A single tryptophan, the only one in its chain, sits on a helix of this target, an acetyltransferase domain protein from Rhodococcus. The surface around it mixes small and aromatic nonpolar side chains with arginines and acidic residues.

Target sequence: MLELRRTDGSDPEFRALAAALDGDLHSRYGNDQDAYTGFNELAADAVVVVAYEEGIAVGCGAFRPHDEHRVELKRMYVADTHRGRGIARAVLGALEEWARRAGFAGAVLETGVLQTEAMALYRRSGYEEVENFGPYIGMPLSVCFAKVL

Starting design, an 82-residue minibinder: GIDIDSPDLDQNDIAELLRQWGKSDQKSPEMPAFMRRIKNRFRKLFDAGKVSDEVKALFRKYFLAFSKAIKEAAEEARRNNQ

Modelled complex:
Amino acid sequence: MLELRRTDGSDPEFRALAAALDGDLHSRYGNDQDAYTGFNELAADAVVVVAYEEGIAVGCGAFRPHDEHRVELKRMYVADTHRGRGIARAVLGALEEWARRAGFAGAVLETGVLQTEAMALYRRSGYEEVENFGPYIGMPLSVCFAKVL
Amino acid sequence: GIDIDSPDLDQNDIAELLRQWGKSDQKSPEMPAFMRRIKNRFRKLFDAGKVSDEVKALFRKYFLAFSKAIKEAAEEARRNNQ
């Protein structure tokens, strides 16, 4: 049974999943690590969801404020042994619902152009590609998405 | 003062705690912990349906300010480590 728990960036299960994500990103993008280090830093201000299956942390996602009206989604990850089970969609839904109930009007995110599975998830979830924002402006390997909540 | 752990804490108390956080020294090492506690009490009231749209907007304002303060502190630490 899938259980979703709301937590923060200090949660050890979230930190372990985030480290696994960093490993995957490094293997896909090679030596572009300075850009990832600067953009992927965990912040104490993150709202975090961790997904558990049979007591094992198997997926996560987070958001932080982008501006007063929108959140930025970050650190979306599902362990490879548990992909294809709708876990990422469930985590995304929980983050969106919290943001909507708190009065945020929208969500934005960045993902890599090689993250075809993530891009497909976001498009199916109602996100539309938008011009790169913030630190991603001028970064050719980044694609940005937005959704009205 | 407001006891952030009080079982009787309401949305007006949260609004006052947020304003007090906003007037504080944002660079103090204690401020991240204070904002996290405010966020947790806000969340409990919010989940119970006891937070007005006005207090939600106040929360979003100071949550953004907190996020900016955290980013600035992290950037300063990186510069000092170079």

All structures and binding effects here are computed, and confirming them would take experiments.

## Variant 1

Should phenylalanine 46 to tyrosine and phenylalanine 66 to arginine be adopted, the target is predicted to be held more weakly. The substitutions add a hydroxyl on the binder's second helix and a charge on its third. Neither this variant nor the starting design has a reliable placement on the target, so contacts cannot explain the result. The starting design remains the current lead.

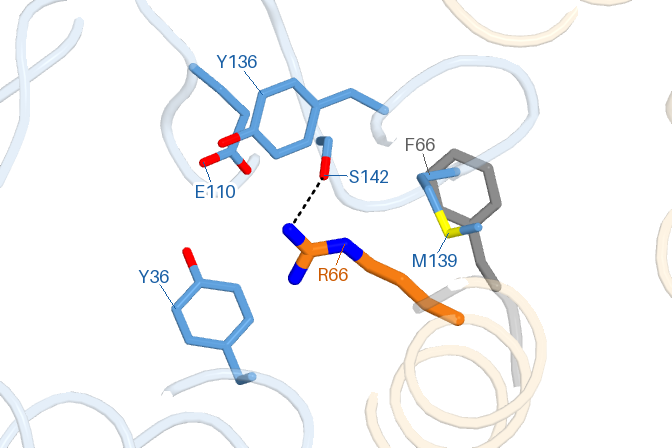
Phenylalanine 66 to arginine, with the old binder overlaid on the new pose: old side chain gray, new one orange, and target residues, including Tyr36, Glu110 and Tyr136, blue. Each close-up shows one of several predicted models, with close polar atoms joined by dashes; some don't hold up in repeat predictions, and the text doesn't count them.

## Variant 2

For leucine 64 to alanine, the computed verdict is detrimental. Alanine suits a helix but removes most of a nonpolar side chain from the third one. Without a dependable pose, any lost packing cannot be located.

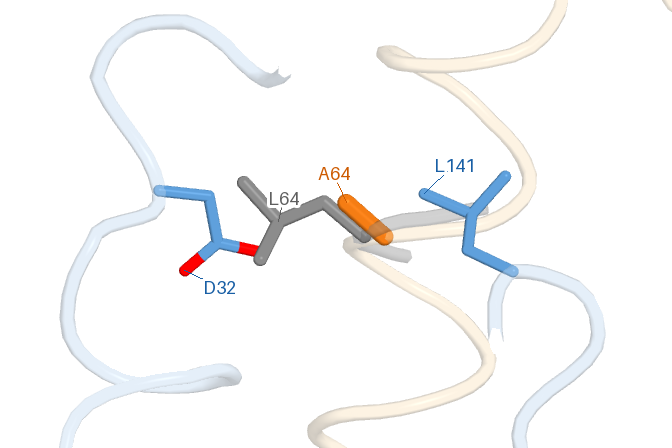
Leucine 64 to alanine, overlaid on the new pose, with target Asp32 and Leu141.

## Variant 3

On the matter of arginine 36 to tyrosine, predicted binding suffers. A neutral ring replaces a flexible, positive side chain on the second helix, and the binder's placement stays uncertain.

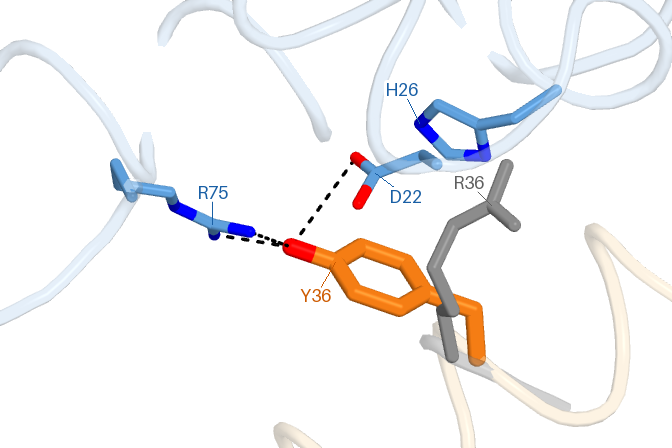
Arginine 36 to tyrosine, overlaid on the new pose, with target Asp22, His26 and Arg75.

## Variant 4

Versus the current lead, aspartate 47 to leucine is expected to bind worse. The second helix loses a negative charge. Leucine generally favors helices more than aspartate does, yet no settled pose emerges.

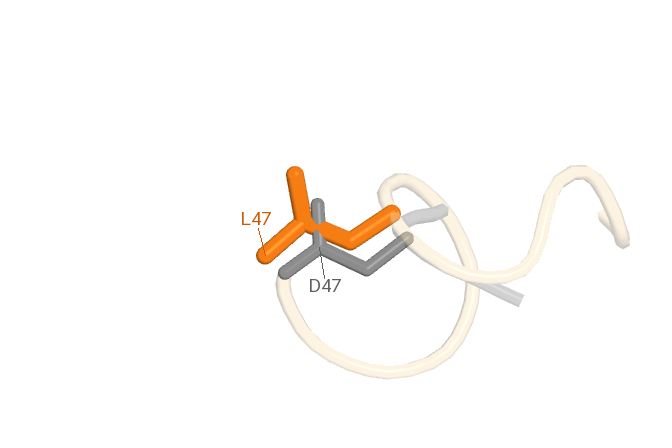
Aspartate 47 to leucine, overlaid on the new pose, with no target residue nearby.

## Variant 5

Modelled binding by the aspartate 47 to tyrosine variant trails that of the current lead. Tyrosine can still form hydrogen bonds, but it is bulky and uncharged. There are no trustworthy contacts to interpret.

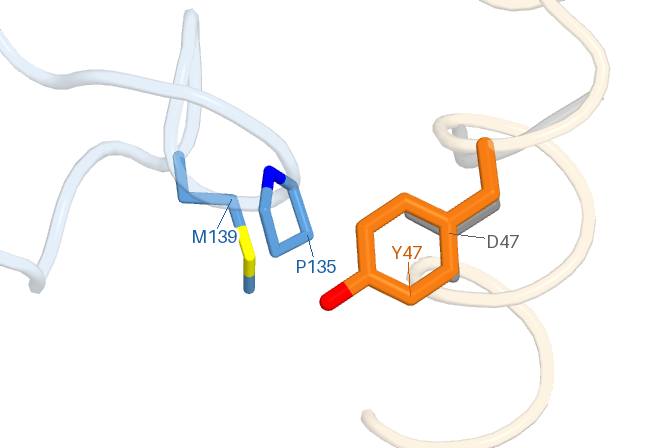
Aspartate 47 to tyrosine, overlaid on the new pose, with target Pro135 and Met139.

## Variant 6

Phenylalanine 63 to lysine seems to diminish predicted affinity. The binder's third helix trades an aromatic ring for a charged chain, and where it meets the target remains unresolved.

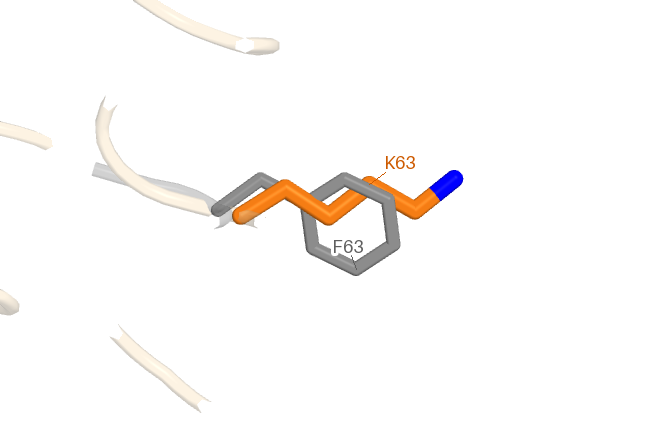
Phenylalanine 63 to lysine, overlaid on the new pose, with no target residue nearby.

## Variant 7

Should serine 67 to phenylalanine be adopted, a weaker hold on the target is expected. A large ring replaces a small hydroxyl-bearing side chain on the third helix. Crowding is conceivable, but no reliable pose supports that reading.

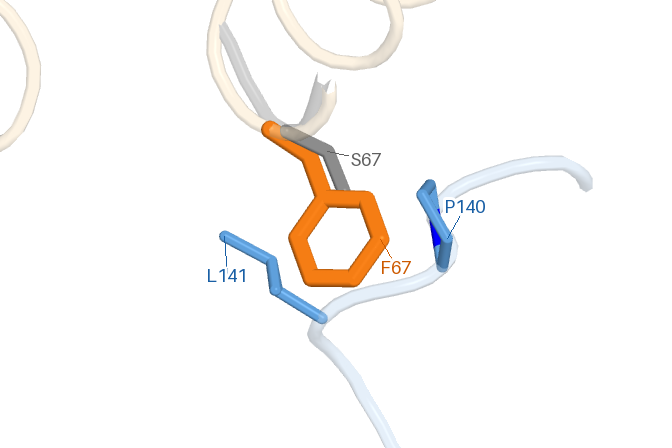
Serine 67 to phenylalanine, overlaid on the new pose, with target Pro140 and Leu141.

## Variant 8

The verdict on arginine 60 to lysine is a predicted loss. This third-helix position keeps its charge but gives up the guanidinium group, which can donate several hydrogen bonds across a broad edge. The placement is too doubtful to show whether that matters.

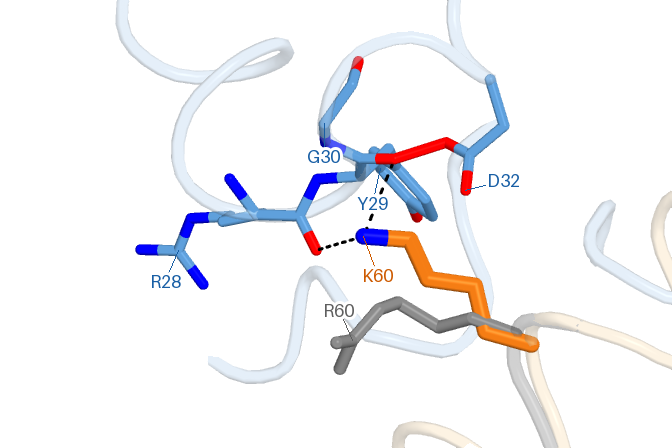
Arginine 60 to lysine, overlaid on the new pose, with target Arg28, Tyr29 and Asp32.

## Variant 9

With phenylalanine 46 to tryptophan and aspartate 47 to glycine, modelled binding suffers. The second helix gains a larger ring beside a residue that tends to loosen helices. The two effects cannot be separated, and the pose stays undefined.

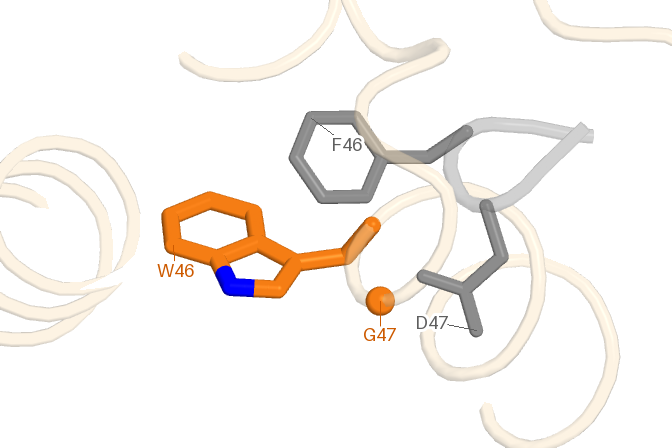
Phenylalanine 46 to tryptophan and aspartate 47 to glycine, overlaid on the new pose, with no target residue nearby.

## Variant 10

Versus the current lead, aspartate 47 to asparagine with arginine 78 to phenylalanine is predicted to bind worse. The second and third helices each lose a charge, and no credible interface reveals which loss matters.

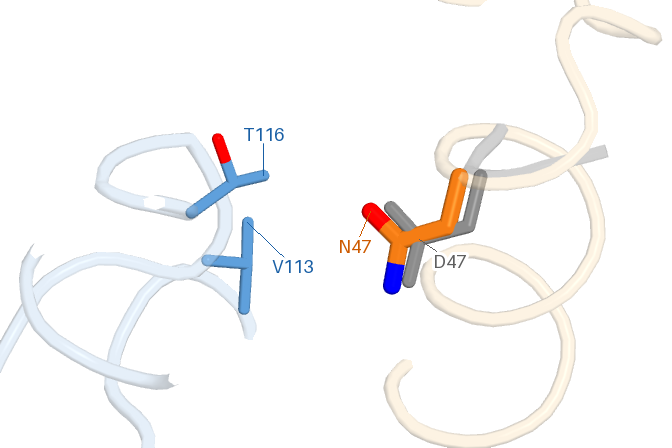
Aspartate 47 to asparagine, overlaid on the new pose, with target Val113 and Thr116.

## Variant 11

Computed binding by the phenylalanine 63 to methionine variant falls behind that of the current lead, still the starting design. Methionine keeps the position nonpolar while exchanging a flat ring for a flexible chain. The binder again lacks a firm placement.

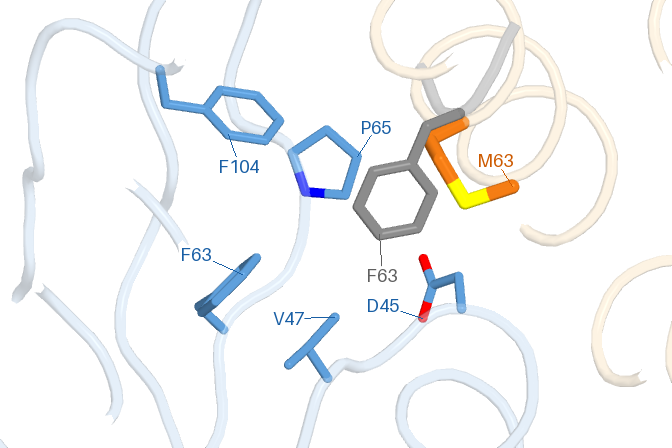
Binder phenylalanine 63 to methionine, with target Asp45, Phe63, Pro65 and Phe104.

## Variant 12

Phenylalanine 63 to tyrosine seems to enhance predicted affinity greatly. The binder now has a well-defined pose, in which Tyr63 hydrogen-bonds to the backbone of target Asp45 and rests against target Asp45, Pro65 and Phe104.

The only addition is a hydroxyl. A reasonable inference is that this spot rewards a ring that covers nonpolar surface while also reaching a backbone polar group, a combination that phenylalanine, methionine and lysine all lack. This variant becomes the current lead.

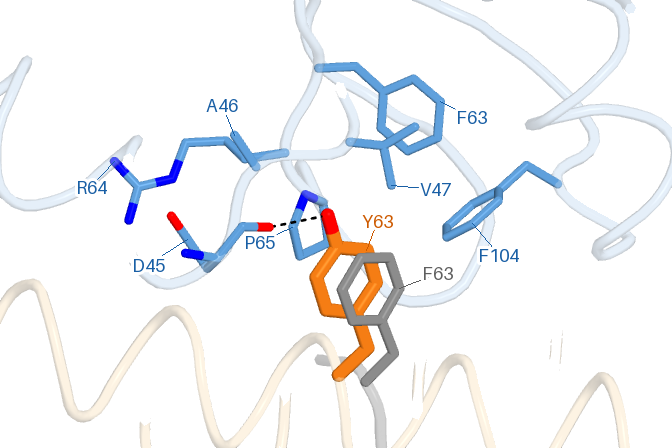
Binder phenylalanine 63 to tyrosine, with target Asp45, Phe63, Pro65 and Phe104.

## Variant 13

Should aspartate 47 to asparagine be adopted alone, the target is predicted to be held far more weakly. Binder Asp47 forms salt bridges with target Arg6 and Arg101, plus a backbone hydrogen bond to Arg101. Asn47 only grazes target Trp98 and Arg101. Binder Phe42 also loses target Ala102, binder Phe59 loses target Trp98, and binder Arg43 is no longer close to the like charge of target Arg6.

Asparagine is nearly the size of aspartate, so the missing charge is the likely cause. The earlier substitutions here also remove that charge, and those variants rank lower too. Asp47 stays.

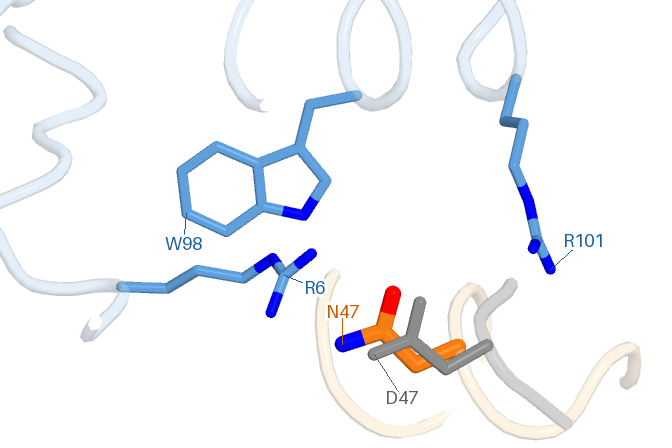
Aspartate 47 to asparagine, with target Arg6, Trp98 and Arg101.

## Variant 14

For arginine 37 to glutamine with glutamine 82 to histidine, the computed verdict is detrimental. Position 37 is on the second helix and position 82 ends the chain. Neither touches the target consistently, before or after, so contacts leave the decline unexplained. Both substitutions are dropped.

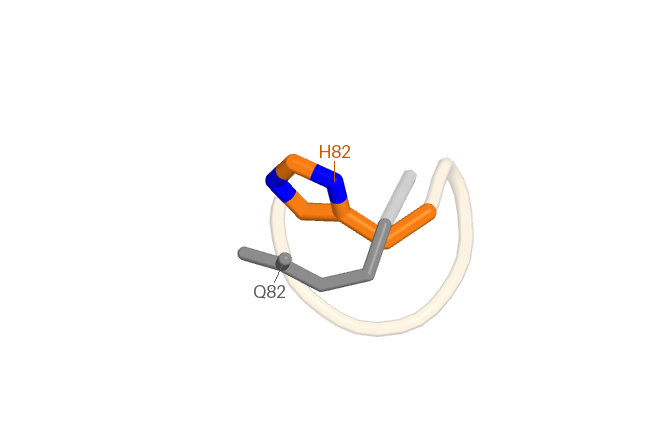
Glutamine 82 to histidine, with no target residue nearby.

## Variant 15

On the matter of proline 32 to isoleucine, predicted binding improves. Pro32, on the binder's second helix, merely brushes target Ala44, and Ile32 has no lasting target contact.

The interface shifts elsewhere. Binder Phe42 moves from target Ala102 to Trp98, and binder Asp47 gains a hydrogen bond to that tryptophan. Binder Lys39 trades its hydrogen bond to the backbone of target Asp45 for packing against it, while binder Arg36 leaves target Asp8. The benefit is probably indirect, perhaps because removing proline lets the helix settle differently. This variant becomes the current lead.

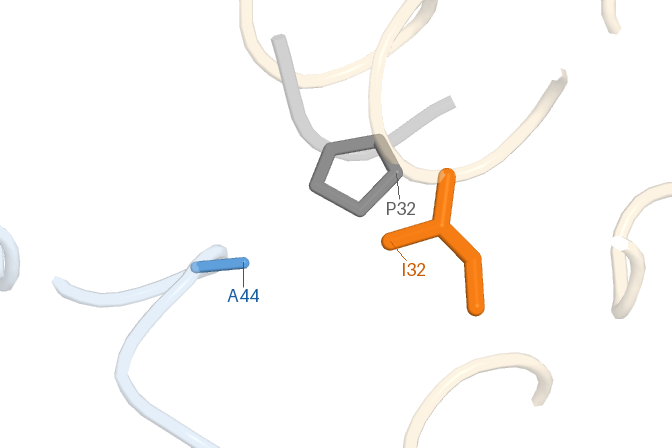
Proline 32 to isoleucine, with target Ala44.

## Variant 16

Versus the current lead, arginine 43 to phenylalanine with phenylalanine 46 to valine is expected to bind better. On the second helix, Arg43 only skims target Arg6, Thr7 and Asp8, whereas Phe43 lies against target Val47, Phe63 and Ala102. Binder Phe46 covers target Trp98, Arg101 and Ala102, while the smaller Val46 keeps just the packing and backbone hydrogen bond with Arg101.

Binder Phe42 returns from target Trp98 to Ala102, and binder Asp47 loses its bond to Trp98. Binder Arg60 gains hydrogen bonds to the backbones of target Glu68 and Gly103. Covering a nonpolar patch and removing a positive charge near target Arg6 plausibly help, but neither substitution can be credited alone. Both are carried forward in the current lead.

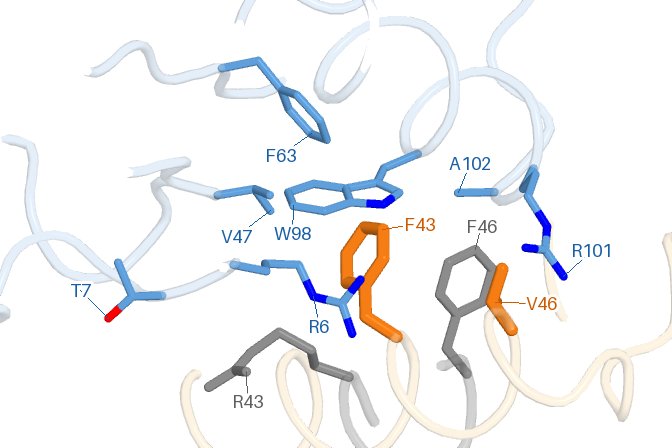
Arginine 43 to phenylalanine and phenylalanine 46 to valine, with target Arg6, Val47, Phe63, Trp98, Arg101 and Ala102.

## Variant 17

With phenylalanine 43 to glutamine and lysine 56 to leucine, modelled binding trails that of the current lead by a wide margin. In the lead, Phe43 covers the nonpolar patch, while Lys56 on the third helix lies along target Arg101 and Ala102 and hydrogen-bonds to the Arg101 backbone. The variant has no reliable pose. Glutamine may suit the patch poorly, and leucine's side chain cannot donate a hydrogen bond, so either or both could be responsible. Neither is kept.

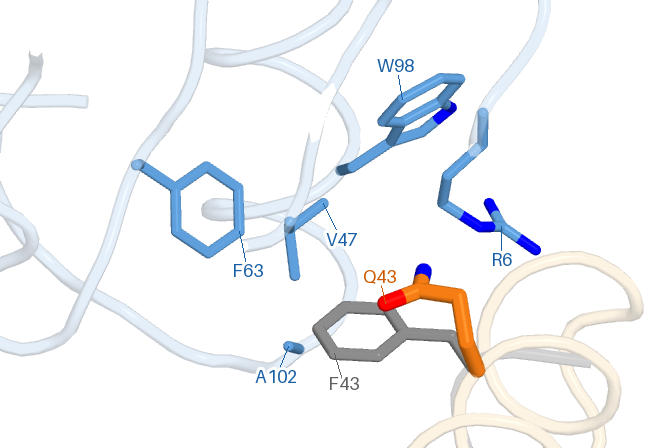
Phenylalanine 43 to glutamine, overlaid on the earlier design's pose, with target Val47, Phe63 and Ala102.

## Variant 18

Phenylalanine 43 to leucine with phenylalanine 66 to histidine seems to leave predicted affinity about intact. Leu43 touches target Arg6 instead of the nonpolar patch. Binder Phe66 rests on target Ala44 and Asp45, and His66 keeps the Asp45 contact while hydrogen-bonding to the Ala44 backbone.

Binder Arg36, Lys39 and Tyr63 lose packing against target Ala44, Asp45 and Phe63, respectively. The new hydrogen bond may offset these losses, though the paired substitutions leave that open. The current lead stands.

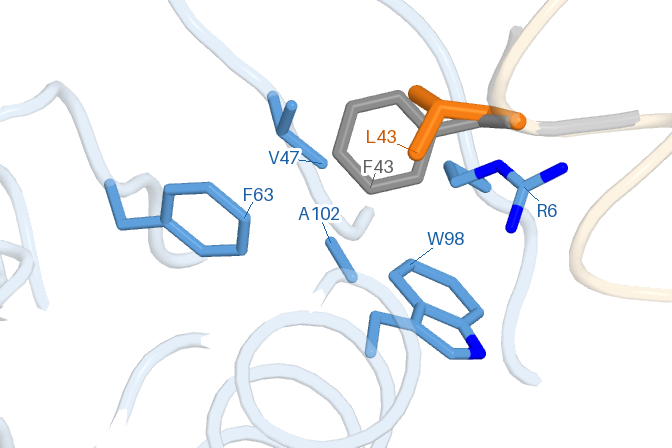
Phenylalanine 43 to leucine, with target Arg6, Val47, Phe63 and Ala102.

## Variant 19

Should leucine 64 to tryptophan be adopted, the target is expected to be held about equally tightly. Binder Leu64 meets only target Asp67, whereas Trp64 spreads over target Pro65, His66, Asp67 and Glu68. Binder Lys61 gains contact with Glu68, but binder Arg60 loses its hydrogen bond there. Covering this largely polar stretch may bring little, or the lost bond may cancel the gain. Leu64 stays.

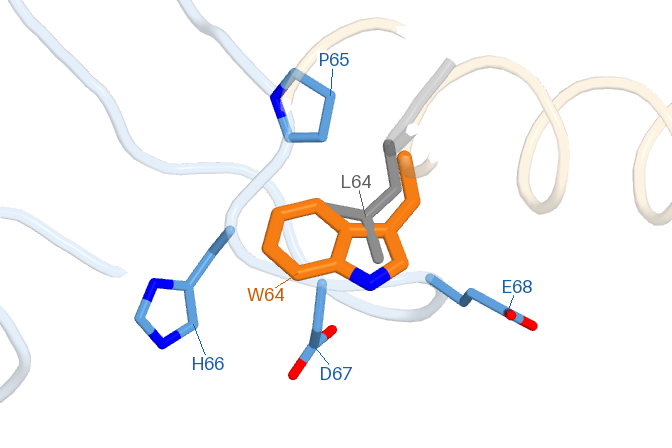
Leucine 64 to tryptophan, with target Pro65, His66, Asp67 and Glu68.

## The resulting design

The best design overall is variant 16, with a confidently modelled interface and far better predicted binding than the start. It carries proline 32 to isoleucine, arginine 43 to phenylalanine, phenylalanine 46 to valine and phenylalanine 63 to tyrosine.

Final sequence: GIDIDSPDLDQNDIAELLRQWGKSDQKSPEMIAFMRRIKNRFFKLVDAGKVSDEVKALFRKYYLAFSKAIKEAAEEARRNNQ

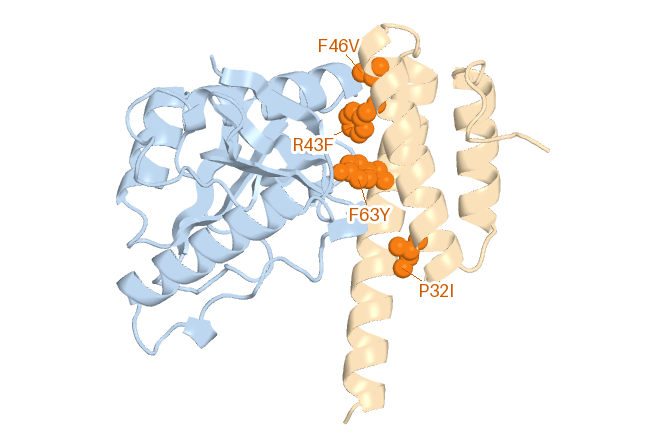
The whole final complex, with the target pale blue, the binder pale orange and side chains that differ from the start as orange spheres.

## What this target wants

The predictions most clearly favor tyrosine at binder position 63, joining ring packing to a hydrogen bond with the target's Asp45 backbone, and aspartate at 47, pairing with target Arg6 and Arg101. They prefer isoleucine to proline at 32. They also favor a nonpolar residue at 43 alongside valine at 46, although that evidence comes from paired substitutions.

Along the binder's third helix, the models support keeping Lys56 and Arg60, which bond to the target backbone, and Ser67, which bonds to target Asp45. Binder Phe66 and Ile70 cover target Ala44 and Asp45, and extra bulk at binder position 64 brings no predicted gain. The changes most worth avoiding are neutralizing position 47, giving up the ring or hydroxyl at 63, and combining glutamine at 43 with leucine at 56.